# Shaping a nanobody against a TetR family regulator

An arginine on one of the target's helices is surrounded by hydrophobic side chains from all three binding loops of a nanobody. Although its tip is positively charged, its long hydrocarbon stem gives leucine and isoleucine a surface to rest on. The target is a TetR family transcriptional regulator from Pseudomonadota.

Target sequence: MELIRYLSDCFFTEQQLLAVSGIDAEELAALQRRSMMPRASYRLRLDVSCDSFFGQHEEHKEMAYYARGYASWIGLLQSLHGDAAAFRVFAERYRARLTQLKAAGLCTDNPKLGAGLDEHLREEWRHFLEGTYGICTKTGLPEEIASKELATLIIRDIIGKPVEQALSTRDRICLTLAVDLLDTASGQFAPHEKERSSRHLLIDEVRKNYQL

Starting nanobody sequence: QVQLQESGGGLVQAGGSLRLSCAASGGDLNLMIAAWFRQAPGKAREFAAGILAIVNYTDYEDSVKGRFTISRDNAKNTMYLQMNSLKPEDTAVYYCAATDNLLMLNFPRASFYDYWGKGTQVTVSS

Folding the sequences together gives this model.
Amino acid sequence: MELIRYLSDCFFTEQQLLAVSGIDAEELAALQRRSMMPRASYRLRLDVSCDSFFGQHEEHKEMAYYARGYASWIGLLQSLHGDAAAFRVFAERYRARLTQLKAAGLCTDNPKLGAGLDEHLREEWRHFLEGTYGICTKTGLPEEIASKELATLIIRDIIGKPVEQALSTRDRICLTLAVDLLDTASGQFAPHEKERSSRHLLIDEVRKNYQL
Amino acid sequence: QVQLQESGGGLVQAGGSLRLSCAASGGDLNLMIAAWFRQAPGKAREFAAGILAIVNYTDYEDSVKGRFTISRDNAKNTMYLQMNSLKPEDTAVYYCAATDNLLMLNFPRASFYDYWGKGTQVTVSS
């Protein structure tokens, strides 16, 4: 039951999310229908057979799991007016994190985060609403999404150079910083996801291959 | 806009070999996740092989492991699928797919790929 253990350790069930957020299931569903709130990152369908002194018992249960950061997102939504405000706040927090990271020396010339940023934010919003970033980021929140995107682009651009070229000292320092940022911003991934995950491929393997 | 064009399909006898090519324009396949999918008549589109070249990672569907090899030519911005020991059940339209979204690495899932070729037919006769 490694999957259930992981989800219990790292996520809220829907019931836990509702309790922590102070809303009910109908309110959550309404926020999701209005394209303001992510869907669940995981849905489990459980069939349990129990054999005990009291005989046999069967139960079936469906469970939805949400990133724990979504509790703070729901809290924010309670103070907003209008459906468009949710995307505007998402975009503002995303941009603010990019500015913060640039001030810390982490930046890229990739047009996705320059001239193309407005279009890219709409795509990021779509993935956010699907619940996807609850799986692959630490919190599911705009700051970790932005951190992960920037780190991934920096890593890709450095290690995408021809294999025959040795890394400069500057590139090695930047790569270390980008991999560390990616590690901080990334989720742990479920056991069955790990081998194919960005954590394995862009953190663990990069650290190993470049002796970071 | 990334565009993908497959070539190299055709008719081959069982036990034979084919090499498929996927040429890309408007994007660098070396910096992307790239994959081959296939769709047999009346069936869903299924993953065959995928590559993330910057970390030398390849992935294969179990029924093609050891027979198919995915590779790429960085200078030509082209991905290849070398298909050996072909079987009649390998008969399908083969599609090239790619995405630059490295955040959601899920090689077998078609819905994560943003760019698709039009497909090339591979027919394996018994």

Numbering is sequential along each chain and follows no antibody scheme. The structures are computed, and the effects of changes come from interface scores, not from experiments.

The arginine is R156 of the target, and the binder meets it with L31 in CDR1, I54 in CDR2 and L102 in CDR3. Each variant below alters the binder and is compared with its parent, the best design up to that point.

## CDR1 and CDR3 against the target helices

The first variant combines N to K at position 30 with L to Q at position 102, and it underperforms in silico. In the parent, N30 hydrogen bonds to the backbone of target G160, while L102 lies against target T152, R156 and L202. The variant cannot be placed reliably on the target, so its contacts are unknown, and the loss cannot be assigned to either change.

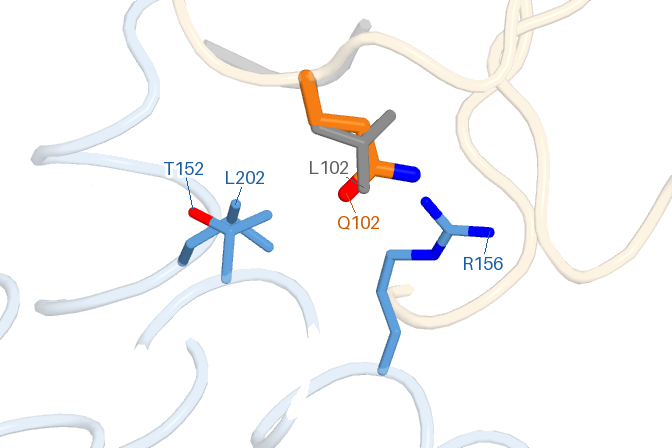
The L to Q change at position 102 is shown beside target T152, R156 and L202, with the old side chain gray, the new one orange and target residues blue. Each close-up shows one of several predicted models, with close polar atoms joined by dashes; the text follows the consensus of the predictions, so the two can differ.

With M to R at position 104, in CDR3, the modelled interaction gets stronger. Methionine rests against target H127 and T132. Arginine keeps those contacts, extends to target Y133, hydrogen bonds to H127 and Y133, and forms a salt bridge with target E124. It probably suits this polar patch because it adds hydrogen bond donors while preserving a long stem. Elsewhere, binder D59 and F107 gain packing with target R196 and L201, respectively. This variant becomes the parent.

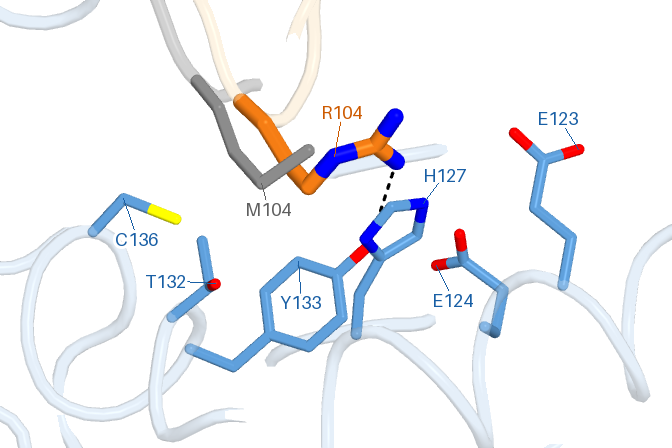
The M to R change at position 104 is shown with target E124, H127, T132 and Y133.

## Around target R156

Changing I to E at position 54, in CDR2, gives a variant that is far inferior by the score. Isoleucine covers target R156 and I159, whereas the glutamate variant has no dependable predicted arrangement. An acid might seem a natural partner for arginine, but this position probably faces nonpolar surface, where a charge is costly to bury.

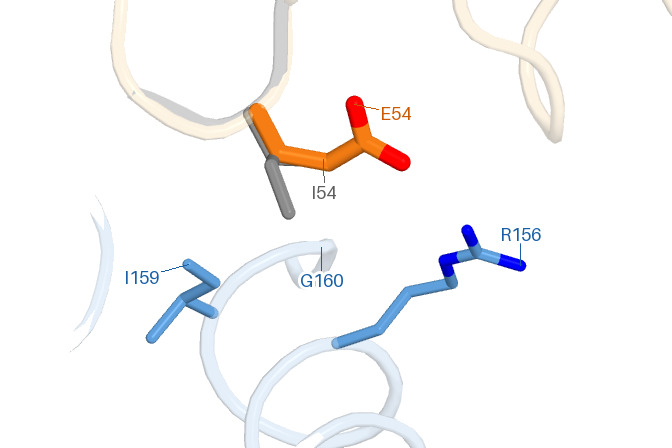
The I to E change at position 54 is shown with target R156, I159 and G160.

Made alone on the R104 parent, L to Q at position 102 weakens the modelled interaction. Leucine fits against target T152, R156 and L202, but glutamine only grazes these and target S198. Binder F107 and P108 also lose their packing, although L52 gains contact with target L201. The site appears to prefer a branched hydrocarbon to an amide, and L102 stays.

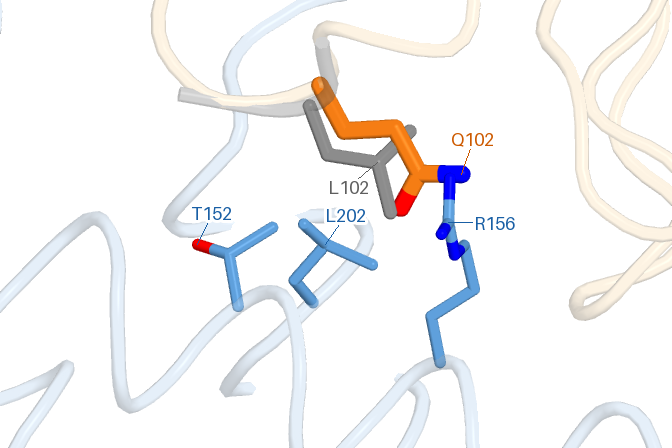
The L to Q change at position 102 is shown among target T152, R156 and L202.

## Charged patches and the interface rim

After L to R at position 103, in CDR3, the score is essentially unchanged. Leucine contacts target Y133, K148 and E149, and its backbone hydrogen bonds to K148. Arginine retains all this and adds salt bridges to target E124 and E149 and a hydrogen bond to Y133. It also approaches the positive charge of target K112. That repulsion, with the cost of stripping water from charged groups, may cancel the gains. The parent is kept.

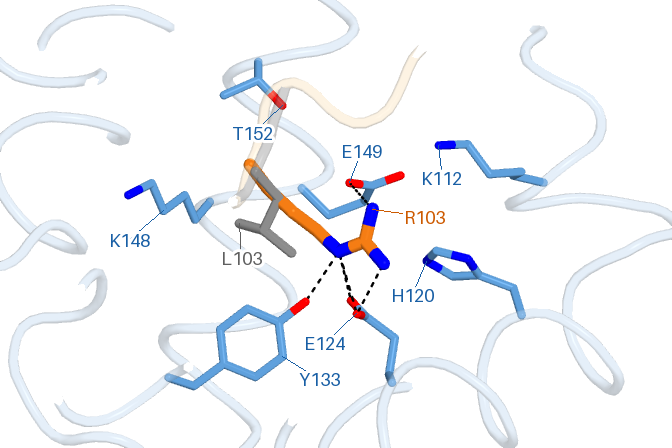
The L to R change at position 103 is shown with target K112, E124, Y133, K148 and E149.

A variant pairing Y to L at position 57 with D to Y at position 100 underperforms badly in silico. In the parent, Y57 of CDR2 leans on target L201, while D100 of CDR3 forms a salt bridge with target K112 and a backbone hydrogen bond to target R156. The variant yields no trustworthy model of the complex. Losing the aromatic ring, replacing the charge with a bulky group, or both could be responsible.

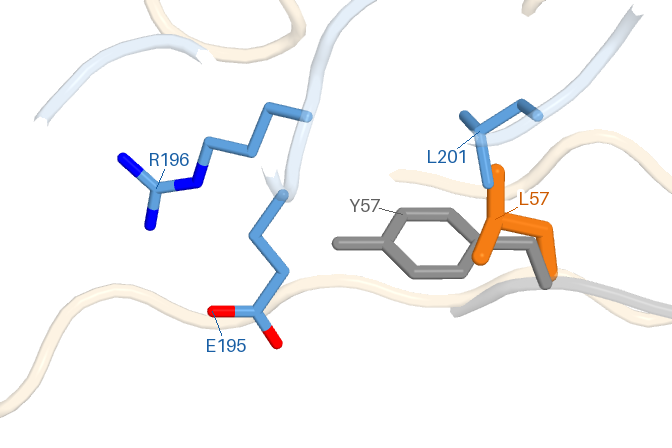
The Y to L change at position 57 is laid onto the earlier design's pose, near target E195, R196 and L201.

The D to H change at position 114, late in CDR3, is inferior by the score. Aspartate has no consistent target partner in the parent. Histidine hydrogen bonds to target E123, and binder V55 gains contact with target L201. These added contacts do not explain the decline.

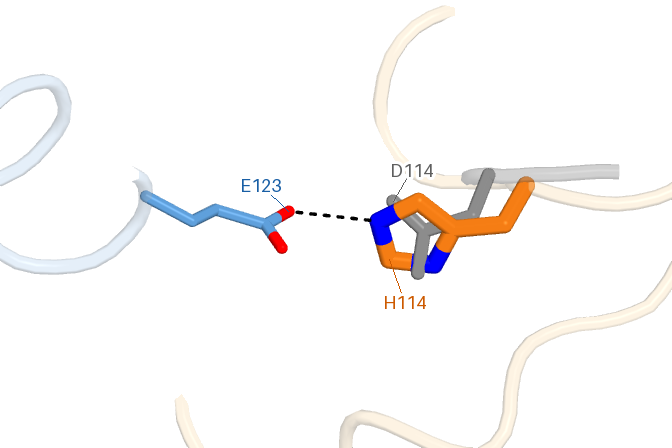
The D to H change at position 114 is shown beside target E123.

With F to I at position 107, also in CDR3, the variant outperforms its parent in silico. Phenylalanine sits against target L201. Isoleucine hardly reaches that residue, but binder L52 now meets it. The smaller side chain may let neighboring loops settle differently, though the contacts do not establish this. I107 is carried forward with R104.

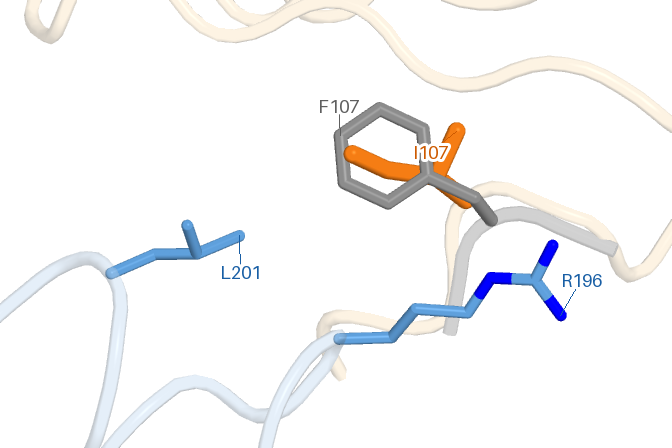
The F to I change at position 107 is shown with target R196 and L201.

## The patch around target H127

The modelled interaction gets much weaker with R to G at position 104. Arginine's salt bridge to target E124 and hydrogen bonds to target H127 and Y133 disappear, leaving faint contact with target T132. Glycine has no side chain to fill the space and may also loosen the loop.

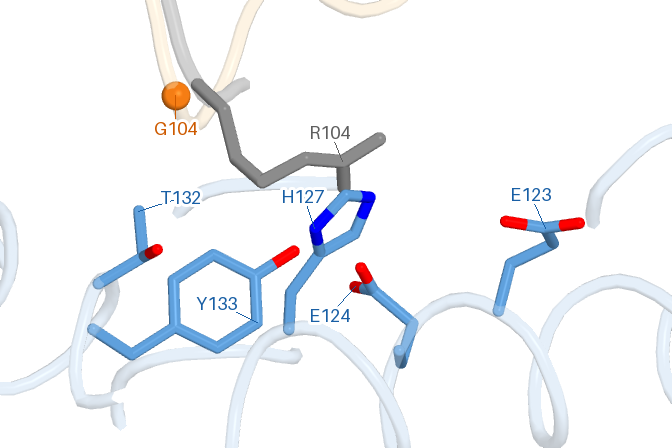
The R to G change at position 104 is shown with target E124, H127, T132 and Y133.

Changing R to S at position 104 is likewise far inferior by the score. Serine only brushes target T132 and Y133. Binder D100 also loses its backbone hydrogen bond to target R156, and L102 its packing with target T152. A small polar group seems insufficient here, which suggests that reach matters. The parent keeps R104.

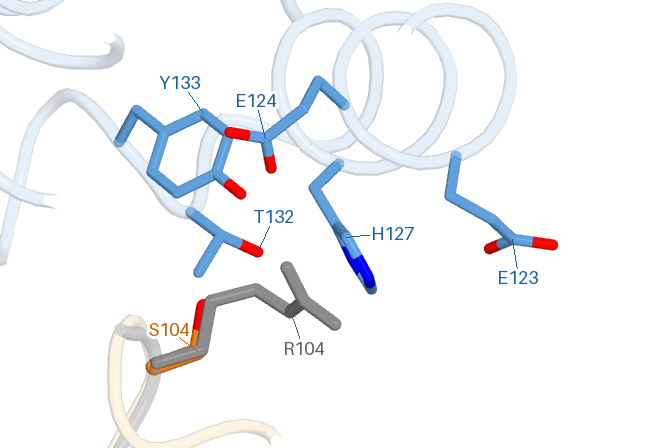
The R to S change at position 104 is shown with target E124, H127, T132 and Y133.

## CDR1 and the surface from target R156 to L201

For L to W at position 31, in CDR1, the modelled interaction gets weaker. Leucine touches target R156 and G160, and tryptophan touches both as well as target D157. The contacts give no clear reason for the loss, although the rigid ring may be harder to accommodate.

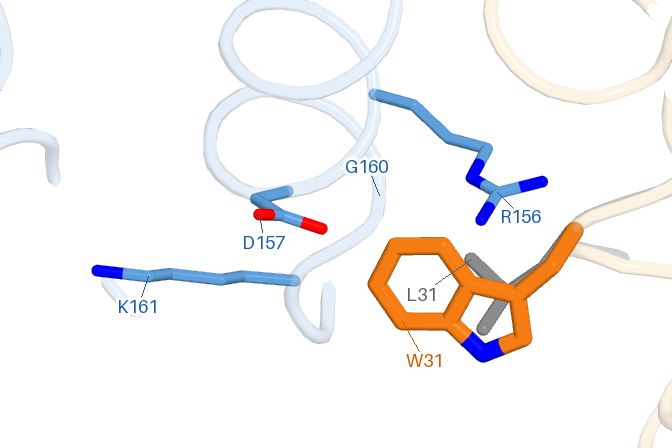
The L to W change at position 31 is shown with target R156, D157, G160 and K161.

The variant with L to Q at position 105, in CDR3, underperforms by a wide margin in silico. Leucine lies against target S198 and L201. Glutamine keeps the S198 contact and hydrogen bonds to the backbone of target R196, but gives up L201. The new bond apparently cannot repay the lost hydrophobic contact.

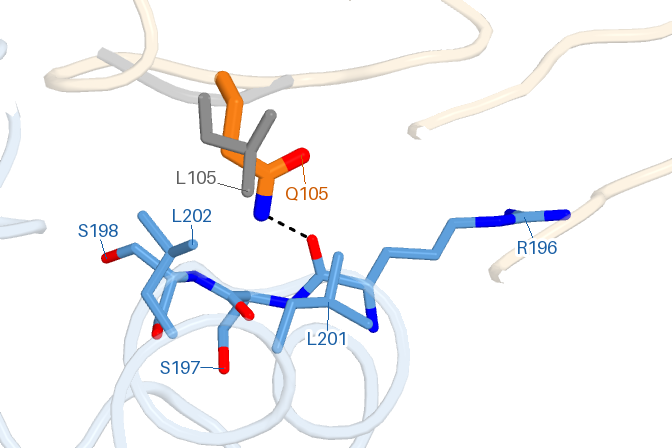
The L to Q change at position 105 is shown with target R196, S198 and L201.

Changing A to V at position 34, in CDR1, leaves the design about level by the score. Neither side chain makes lasting contact with the target, which is consistent with a neutral result. The parent retains alanine.

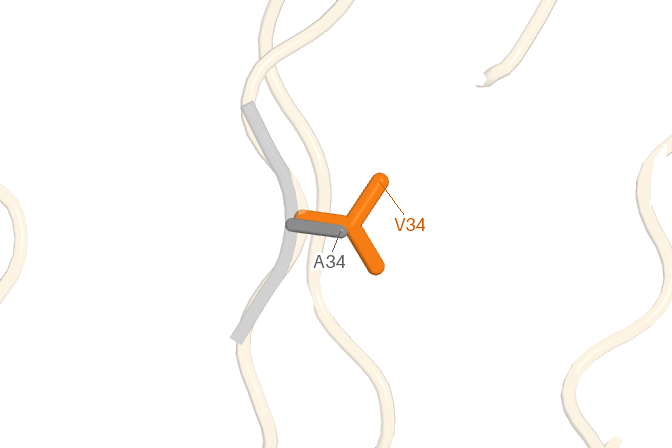
The A to V change at position 34 is shown, with no target residue close enough to draw.

Together, V to I at position 55 and L to Y at position 105 make the modelled interaction much weaker. In CDR2, valine skims target I159, L201 and V206, while isoleucine makes fuller contact with L201. Tyrosine, like leucine, meets target S198 and L201. However, binder L102 loses target T152, and R104 loses its salt bridge to target E124 and hydrogen bond to target Y133. The larger ring may displace CDR3, but neither change is tested alone.

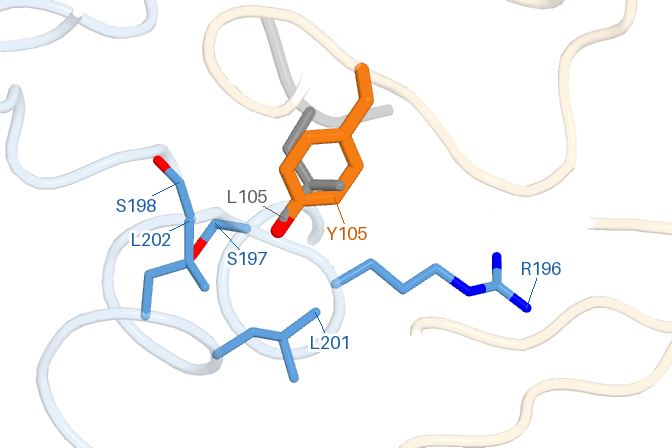
The L to Y change at position 105 is shown with target S197, S198, L201 and L202.

A variant with I to S at position 54 is inferior by the score. Serine keeps isoleucine's contact with target I159 and gains a backbone hydrogen bond to target Y210, but loses target R156. Binder V55 picks up target E205 and N209, and D100 forms a salt bridge with R156. Meanwhile, binder L52 and L102 lose packing with target L201 and T152, respectively. As with glutamate, the result suggests that position 54 needs hydrophobic bulk.

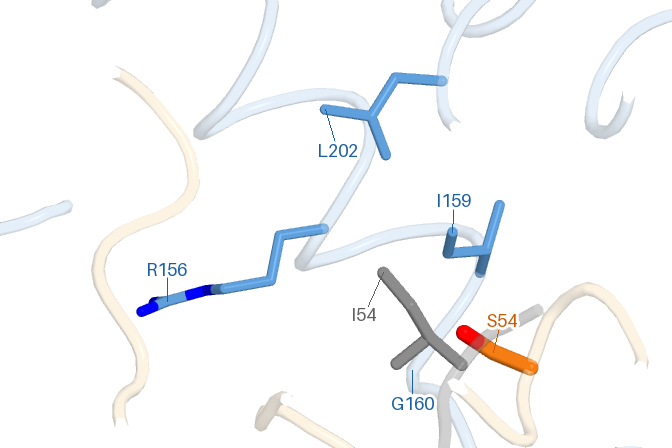
The I to S change at position 54 is shown with target R156, I159, G160 and L202.

## The pocket at target Y133 and E149

Combining N to D at position 101 with L to Q at position 103 gives a variant that is superior by the score. N101 has no steady partner in the parent, and D101 lies near target E149, a like charge. Q103 keeps leucine's contacts with target Y133, K148 and E149 and adds target I145. It hydrogen bonds to target E124, Y133 and E149, with further bonds involving the backbone at K148 and E149. Binder R104, in turn, loses its salt bridge to E124 and hydrogen bond to Y133.

A neutral amide may satisfy this polar pocket without the repulsion that arginine meets at position 103. Because the changes come together, however, the gain belongs to the pair, and both are kept.

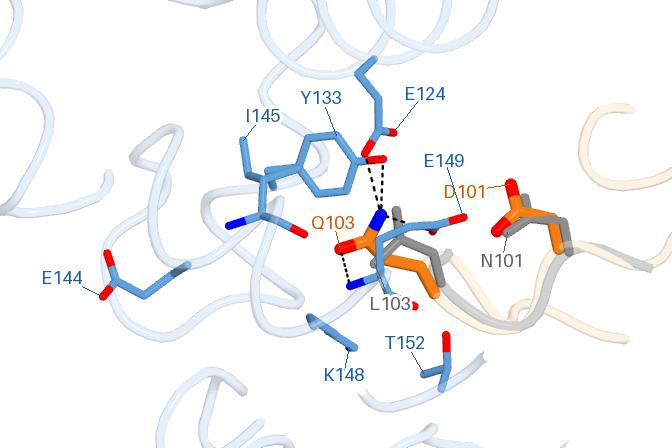
The L to Q change at position 103 and N to D at position 101 are shown with target E124, Y133, I145, K148 and E149.

## The whole interface

The best design carries D101, Q103, R104 and I107. It far outperforms the starting nanobody in silico, and its interface is predicted with confidence.

Final sequence: QVQLQESGGGLVQAGGSLRLSCAASGGDLNLMIAAWFRQAPGKAREFAAGILAIVNYTDYEDSVKGRFTISRDNAKNTMYLQMNSLKPEDTAVYYCAATDDLQRLNIPRASFYDYWGKGTQVTVSS

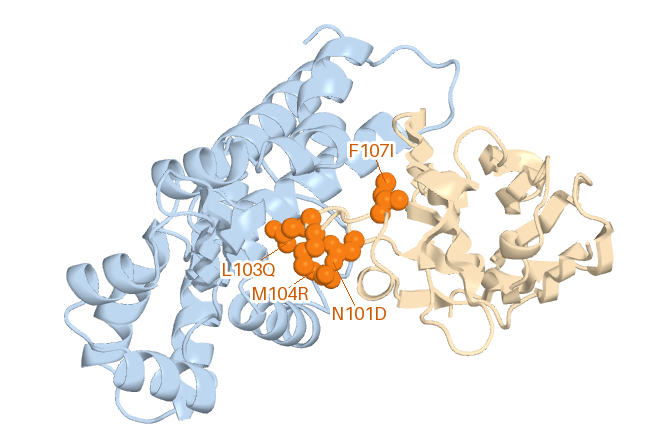
The final complex is shown with the target pale blue, the binder pale orange and the side chains that differ from the start as orange spheres.

The predictions favor a binder that presents branched hydrophobic side chains to one part of this site: L31, I54 and L102 around target R156, and L105 against target S198 and L201. Binder L52 and Y57 also cover L201, while D59 and D100 pair with target R196 and K112, respectively. Toward target E124, H127, Y133 and E149, the predictions favor long side chains that can hydrogen bond, namely arginine at binder position 104 and glutamine at 103, the latter tested only alongside D101. At binder position 107, isoleucine is preferred to phenylalanine.

They disfavor polar replacements at binder positions 54, 102 and 105, very short side chains at 104, tryptophan at 31 and histidine at 114. The paired changes at 55 and 105 and at 57 and 100 also fare poorly. In these models, an extra hydrogen bond or salt bridge does not ensure improvement, especially when it comes at the expense of hydrophobic packing.